Engineering an Antibody Fv Against a Pseudomonas Carrier Domain

The starting design is an antibody Fv whose loops rest on a mostly helical surface of a carrier domain-containing protein from an unclassified Pseudomonas. All structures and binding changes here come from a computational model, not from measurement.

Target: MEAKVVGLIEEAMEADEGTLTVDQALDWDSIALVTFMAMADEHLNKTLSASRLNKCVTVRDVITLVSE

Starting design: VH: EVQLQQSGAELVRPGASVKLSCTASGFTINKFAIHWVKQRPEQGLEWIGRISAEYGNIRYAPKFQDKATITADTSSNTAYLQLSSLTSEDTAVYYCTRSPPKILFLLDYWGQGTTLTVSS VL: DIQMTQTTSSLSASLGDRVTISCRASQDLMGLLNWYQQKPDGTVKLLIYYANKLESGVPSRFSGSGSGTDYSLTISNLEQEDIATYFCQQLVDVVLTFGGGTKVEIK

Here is the predicted structure of the unmutated complex.
Amino acid sequence: MEAKVVGLIEEAMEADEGTLTVDQALDWDSIALVTFMAMADEHLNKTLSASRLNKCVTVRDVITLVSE
Amino acid sequence: EVQLQQSGAELVRPGASVKLSCTASGFTINKFAIHWVKQRPEQGLEWIGRISAEYGNIRYAPKFQDKATITADTSSNTAYLQLSSLTSEDTAVYYCTRSPPKILFLLDYWGQGTTLTVSS
Amino acid sequence: DIQMTQTTSSLSASLGDRVTISCRASQDLMGLLNWYQQKPDGTVKLLIYYANKLESGVPSRFSGSGSGTDYSLTISNLEQEDIATYFCQQLVDVVLTFGGGTKVEIK
């Protein structure tokens, strides 16, 4: 789950595979944010809040949010 | 060229069910999400739901969860909207539209619409 | 659900006028808003995506602006073919919602 979530964040940010770490600051724009939200809905069957995703600071914050 | 061809107008009685179709050309529906949108003259546009056939994912707006059933047949490149227990409130034009992978909310191509009239 | 409000349901303007259509959201959209044009025959086309990006084939007299909760669509030089109803749509929720539409008529 954790590795899959990191992979989706990388894809949404158009970052290379394996380049993000869990404690890394999450510096994504709104397009990347909603791209991730869409992929979480399709691939993880997880409905996320854009407002809560927008409050995430690190990659770990996103992993925590998905795991709730 | 991308096209969504919808089935013809329907005149049905209250209490019946109807199944509307939306056939894609110029793309494969399993690579995209197909959405259905309802339009009544006084109510504007209402999103009914979508199907992402590749992932087996179907979403409905809460208002339509007990009214609508969305399916797809990838072999015929066709999506369907079934509406049950029809009432006069279901009289509307119904559009199918698509969104690209990863951008589920961008409705870039629309079908021509199907008029459904529910009349006693 | 995100509420999308187009306060003006109908407006009349003259050919050549600058027309501005407003759309307000119940929460911050982060610039993630589309505009659609519905012609009188029912044909619907995407005009503008991500608040201000023009879809391919759309005339440059159309433009979008806004941020946060407040967005607008502008037609700089109204033409006969621009008679249509214009809808905004938010891109930030998996349950899609549209504004009520603004019908543009020529006076």

H: and L: mark the antibody's heavy and light chains, each numbered sequentially; unprefixed residues belong to the target. H:Arg50 and H:Arg59 form salt bridges with Asp41, as H:Lys102 does with Glu11, and H:Ser52 hydrogen-bonds to Glu42. H:Leu104 and H:Phe105 together cover Met37 and Ala38, while the light chain meets Ser30, Ile31, Val34 and Asn54. Each round mutates the template, the best design so far.

Round 1. H:Asn57→His raises predicted affinity. Histidine keeps asparagine's hydrogen bond to the Asp41 backbone and also lies against Asp41 and Glu42. The ring's broader contact probably outweighs the loss of H:Arg59's hydrogen bond to Asn45. This variant becomes the template.

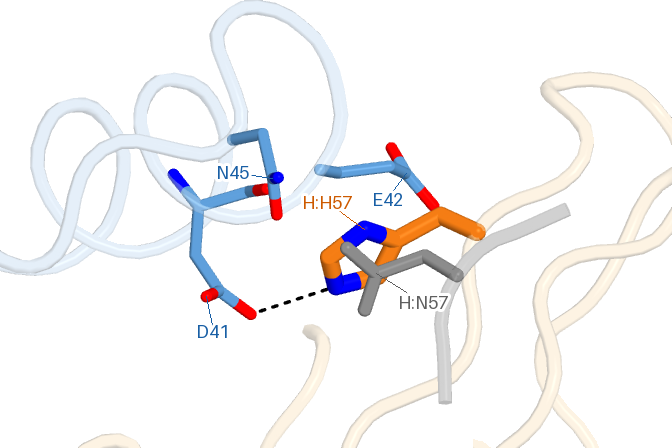
H:Asn57→His beside Asp41, Glu42 and Asn45, with the old side chain gray, the new one orange and target residues blue. In every panel, a dashed line is a polar contact in that particular model; the discussion ignores those that don't recur across predictions.

Round 2. Owing to H:Arg50→Asp and L:Val92→Thr, the modelled complex weakens greatly. The variant cannot be placed reliably, so its contacts are unknown. Replacing Asp41's salt-bridge partner with a like charge is the probable cause, although L:Val92, which grazed Val34, Met37 and Ala50, also becomes more polar. Neither mutation is kept.

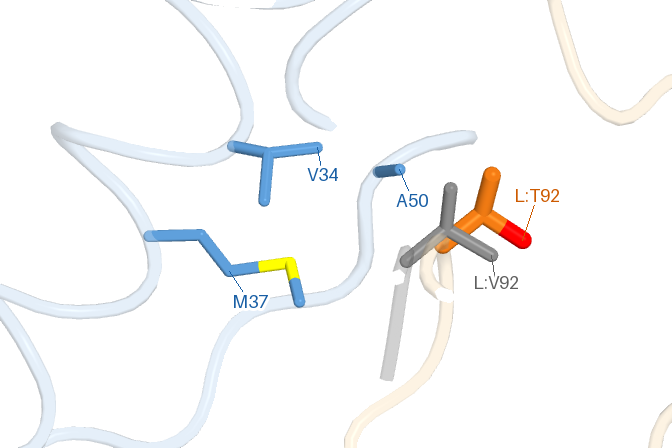
L:Val92→Thr, shown with Val34, Met37 and Ala50.

Round 3. With H:Pro101→Ile, L:Met30→Leu and L:Asp93→Glu, binding is expected to fall below the template's. L:Leu30 retains the backbone hydrogen bond to Ser30, while H:Ile101 and L:Glu93 only skim the target. H:Arg59 gains hydrogen bonds, but H:His57 shifts from Asp41 to the Glu42 backbone and H:Phe105 leaves Ala38. The template stands.

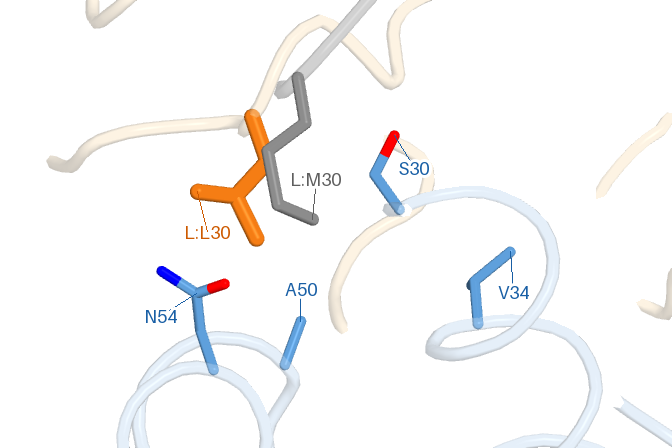
L:Met30→Leu, shown with Ser30, Val34, Ala50 and Asn54.

Round 4. In this model, H:Pro101→Ile and L:Asp93→Glu leave the antibody worse at binding. Isoleucine reaches Glu42, where proline had no steady contact, but H:His57 and H:Phe105 lose the same contacts as in round 3. Proline's rigid ring may hold the third heavy-chain loop in shape. The pair is discarded.

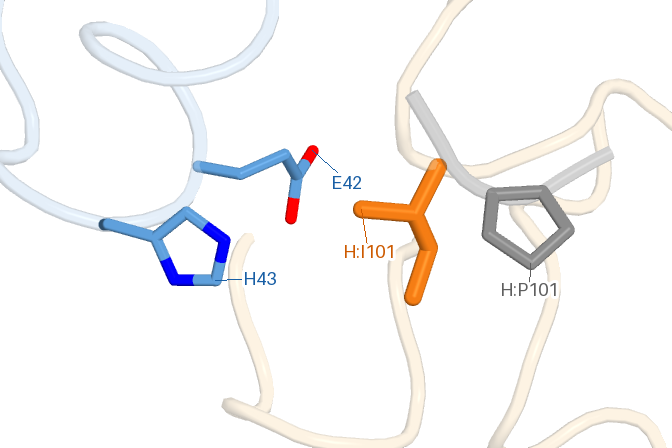
H:Pro101→Ile, shown with Glu42 and His43.

Round 5. H:His57→Lys with L:Asp93→Ile lowers predicted affinity. Lysine still lies along Asp41 and Glu42, but trades the Asp41 backbone hydrogen bond for one to Asn45. L:Ile93, like aspartate, only brushes Met37. The lost bond may matter more than added positive charge or the light chain's new contacts with Ala50. Both mutations are dropped.

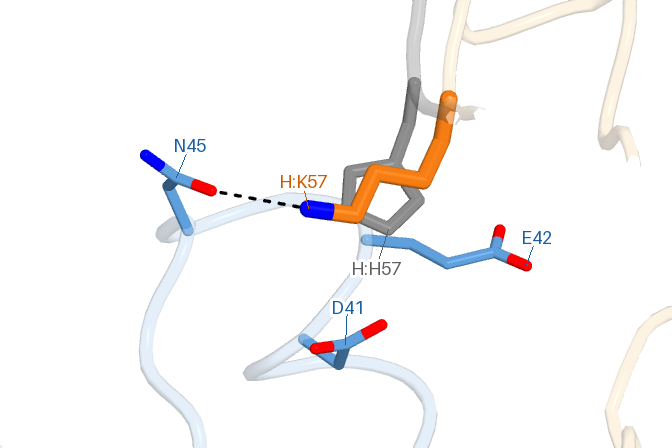
H:His57→Lys, shown with Asp41, Glu42 and Asn45.

Round 6. After H:Leu104→Phe, the modelled complex stays about as strong as before. Leucine touches Ala38 and Glu42, phenylalanine only Ala38. Either hydrophobic side chain seems able to cover the small alanine, and the template keeps leucine.

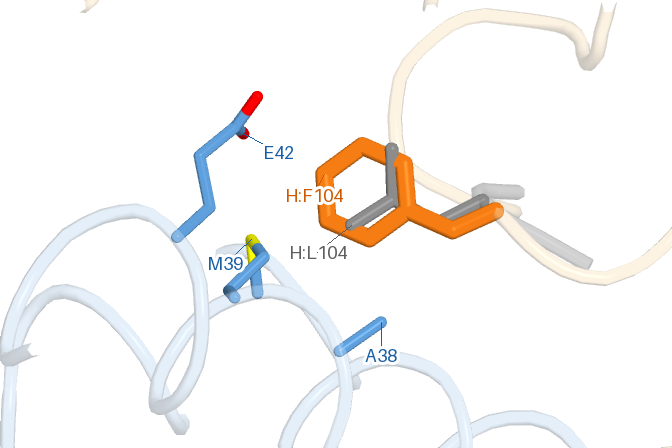
H:Leu104→Phe, shown with Ala38, Met39 and Glu42.

Round 7. With L:Val92→Tyr, binding is expected to decrease. Tyrosine presses against Ala50, which valine only grazed, yet H:His57 no longer rests against Asp41. The bulky ring may nudge the whole Fv out of position. Valine stays.

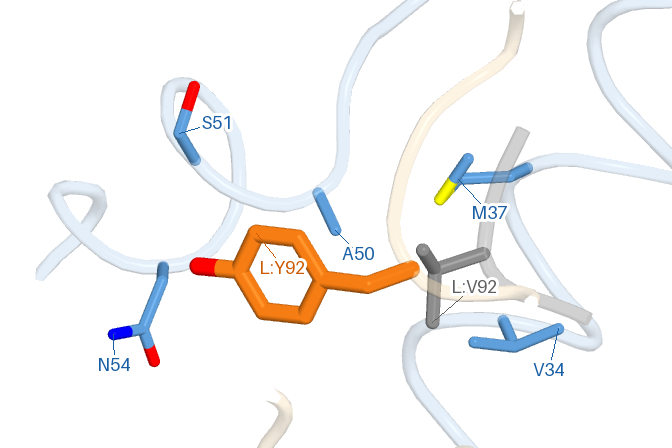
L:Val92→Tyr, shown with Val34, Met37, Ala50, Ser51 and Asn54.

Round 8. H:Leu104→Phe and L:Asp93→Glu appear to leave modelled binding no better or worse. Phenylalanine now spans Ala38, Met39 and Glu42, and L:Met30 and L:Val92 reach Ala50, without evident benefit. Comparison with round 6 suggests that L:Glu93, still at the fringe of Met37, is roughly neutral, pointing to H:Ile101 as the liability in rounds 3 and 4. The template is unchanged.

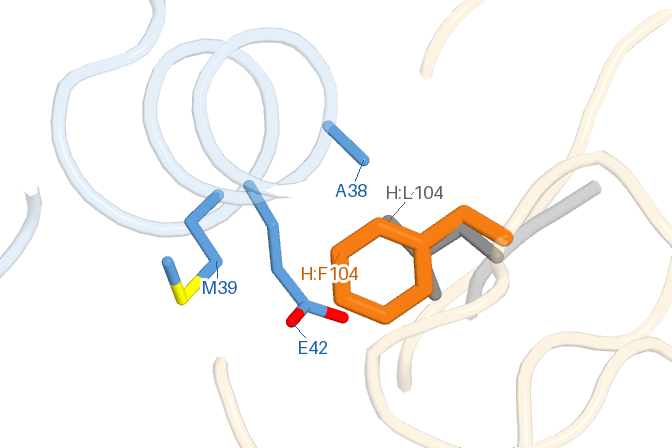
H:Leu104→Phe, shown with Ala38, Met39 and Glu42.

Round 9. Together, H:Tyr55→Gly, H:Ile103→Asn and L:Leu32→Val raise predicted affinity. Glycine gives up tyrosine's contacts with Glu42 and His43, L:Val32 keeps Ser30 but loses Val34, and neither residue at H:103 steadily touches the target. Smaller side chains may let the loops settle, as a new hydrogen bond from H:His57 to Asn45 suggests, but no single mutation can be credited. All three enter the template.

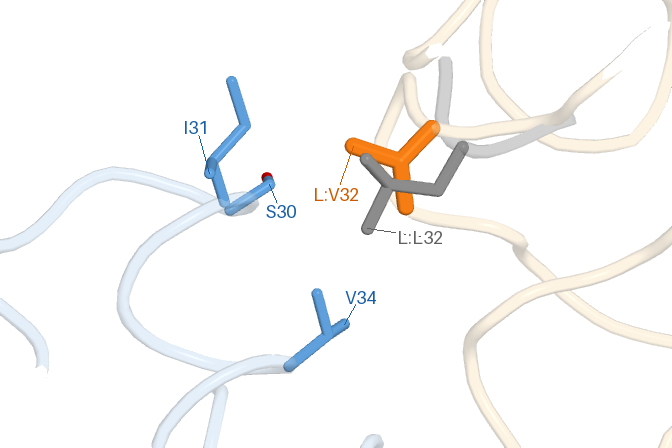
L:Leu32→Val, shown with Ser30, Ile31 and Val34.

Round 10. Owing to L:Met30→Leu and L:Asp93→Glu, the complex is predicted to strengthen. Leucine preserves methionine's backbone bond to Ser30 and its contacts with Leu33, Ala50 and Asn54, perhaps filling that patch with less flexibility. L:Glu93 remains peripheral, and L:Val92 settles against Ala50. These small shifts do not fully explain the gain. The pair, which accompanied H:Ile101 in round 3, now joins the template.

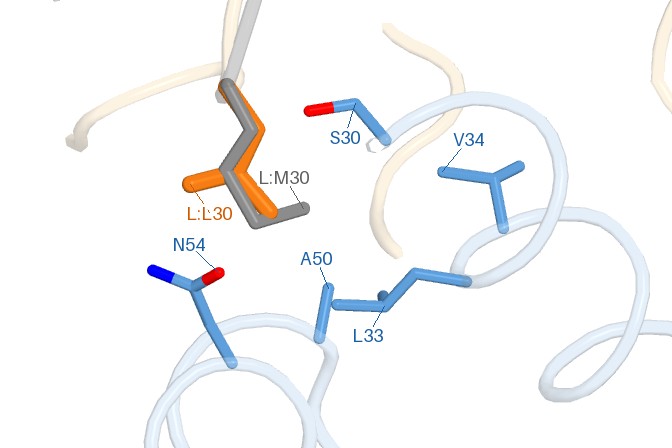
L:Met30→Leu, shown with Ser30, Leu33, Val34, Ala50 and Asn54.

Round 11. Once H:Gly55→Ala and H:Leu104→Phe are introduced, expected binding declines. Alanine grazes Glu42, and phenylalanine contacts Glu42 in place of Ala38. H:Arg50 and H:His57 gain polar bonds to Glu42, but H:His57 loses its close fit with Asp41, and L:Val92 its fit with Ala50. Since H:Phe104 was neutral on an earlier template, the loop may prefer glycine's backbone freedom at H:55. Neither mutation is retained.

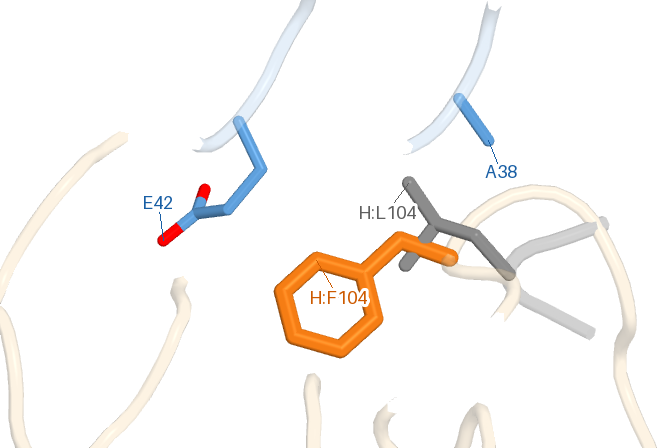
H:Leu104→Phe, shown with Ala38 and Glu42.

Round 12. In this model, H:Gly56→Asn, L:Val92→Tyr and L:Val94→Leu make the antibody much worse at binding. H:Asn56, like glycine, makes no steady contact, and L:Leu94 meets Asp41 as valine did. L:Tyr92 loses Ala50, while H:His57 loses its packing with Asp41 and its bond to Asn45. Tyrosine is suspect after round 7, though the others may contribute. The template stands.

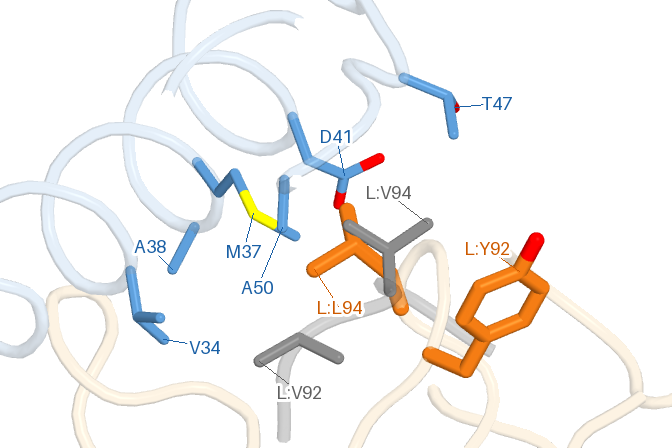
L:Val94→Leu and L:Val92→Tyr, shown with Val34, Met37, Ala38, Asp41, Thr47 and Ala50.

Round 13. L:Glu55→Gln, L:Leu91→Gly and L:Val92→Tyr lower predicted affinity sharply. L:55 stays clear of the target, glycine removes leucine's light touch on Met37, and tyrosine keeps Ala50. Elsewhere, H:Ser52 loses its bond to Glu42, H:His57 its packing with Asp41, and L:Leu30 its contact with Leu33. Reshaping the third light-chain loop seems to disturb both chains' fit, and all three mutations are dropped.

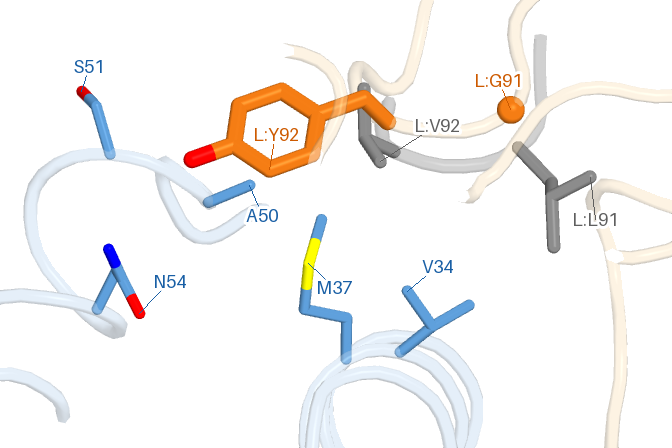
L:Val92→Tyr and L:Leu91→Gly, shown with Val34, Met37, Ala50, Ser51 and Asn54.

Round 14. Under H:Pro101→Ile and L:Val92→Tyr, the modelled complex weakens greatly. Isoleucine skims His43 where proline skimmed Glu42, and tyrosine adds contact and a hydrogen bond with the Ser51 backbone. H:His57, however, loses its packing with Asp41 and its bond to Asn45, so the local gain apparently comes at a distant cost. Neither mutation is kept.

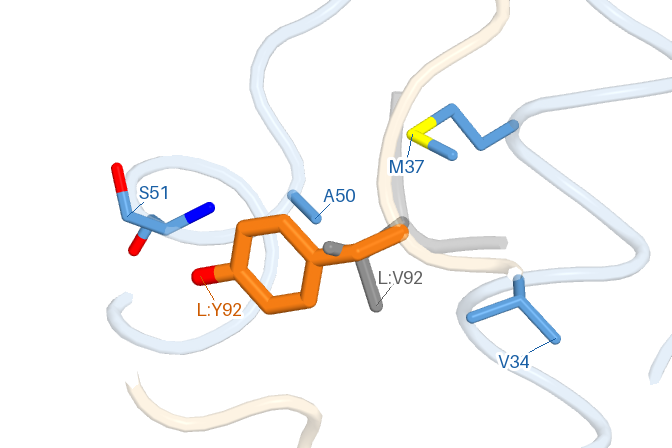
L:Val92→Tyr, shown with Val34, Met37, Ala50 and Ser51.

Round 15. With H:Leu104→Phe, L:Val32→Leu and L:Val92→Tyr, binding is expected to fall far below the template's. Each larger side chain gains contact: phenylalanine with Glu42, leucine with Ser30 and Val34, and tyrosine with Ser51. Yet L:Leu30 comes away from Leu33 and Ala50, which suggests crowding. The template is retained.

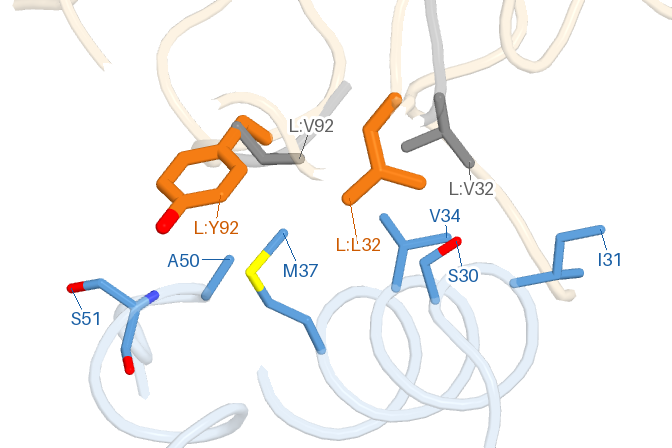
L:Val92→Tyr and L:Val32→Leu, shown with Ser30, Ile31, Val34, Met37, Ala50 and Ser51.

The best design is the template from round 10, carrying H:Tyr55→Gly, H:Asn57→His, H:Ile103→Asn, L:Met30→Leu, L:Leu32→Val and L:Asp93→Glu. It is predicted to bind far better than the start, with moderate confidence in the modelled interface.

Final design: VH: EVQLQQSGAELVRPGASVKLSCTASGFTINKFAIHWVKQRPEQGLEWIGRISAEGGHIRYAPKFQDKATITADTSSNTAYLQLSSLTSEDTAVYYCTRSPPKNLFLLDYWGQGTTLTVSS VL: DIQMTQTTSSLSASLGDRVTISCRASQDLLGVLNWYQQKPDGTVKLLIYYANKLESGVPSRFSGSGSGTDYSLTISNLEQEDIATYFCQQLVEVVLTFGGGTKVEIK

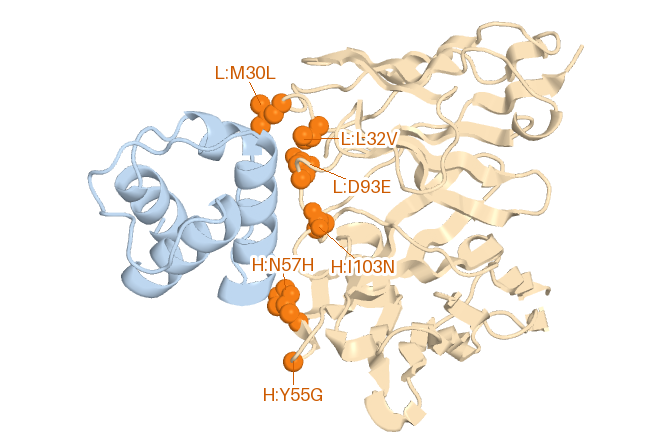
The whole final complex, with the target pale blue, the antibody pale orange and side chains that differ from the start as orange spheres.

Against this target, the predictions favor positive and hydrogen-bonding side chains facing the acidic residues: H:Arg50 and H:Arg59 at Asp41, H:Lys102 at Glu11, H:Ser52 at Glu42, and H:His57 bridging Asp41, Glu42 and Asn45. The neighboring surface suits hydrophobic cover, with H:Leu104 and H:Phe105 over Ala38 and Met37, L:Tyr50 on Ile31, L:Leu30 across Leu33, Ala50 and Asn54, and a compact L:Val92 at Ala50.

The predictions disfavor tyrosine at L:92 most clearly. On evidence from combined mutations, they also argue against an acid at H:50 and against replacing H:Pro101 or H:Gly55. Extra bulk is best avoided when its new contacts displace those around Asp41 and Ala50.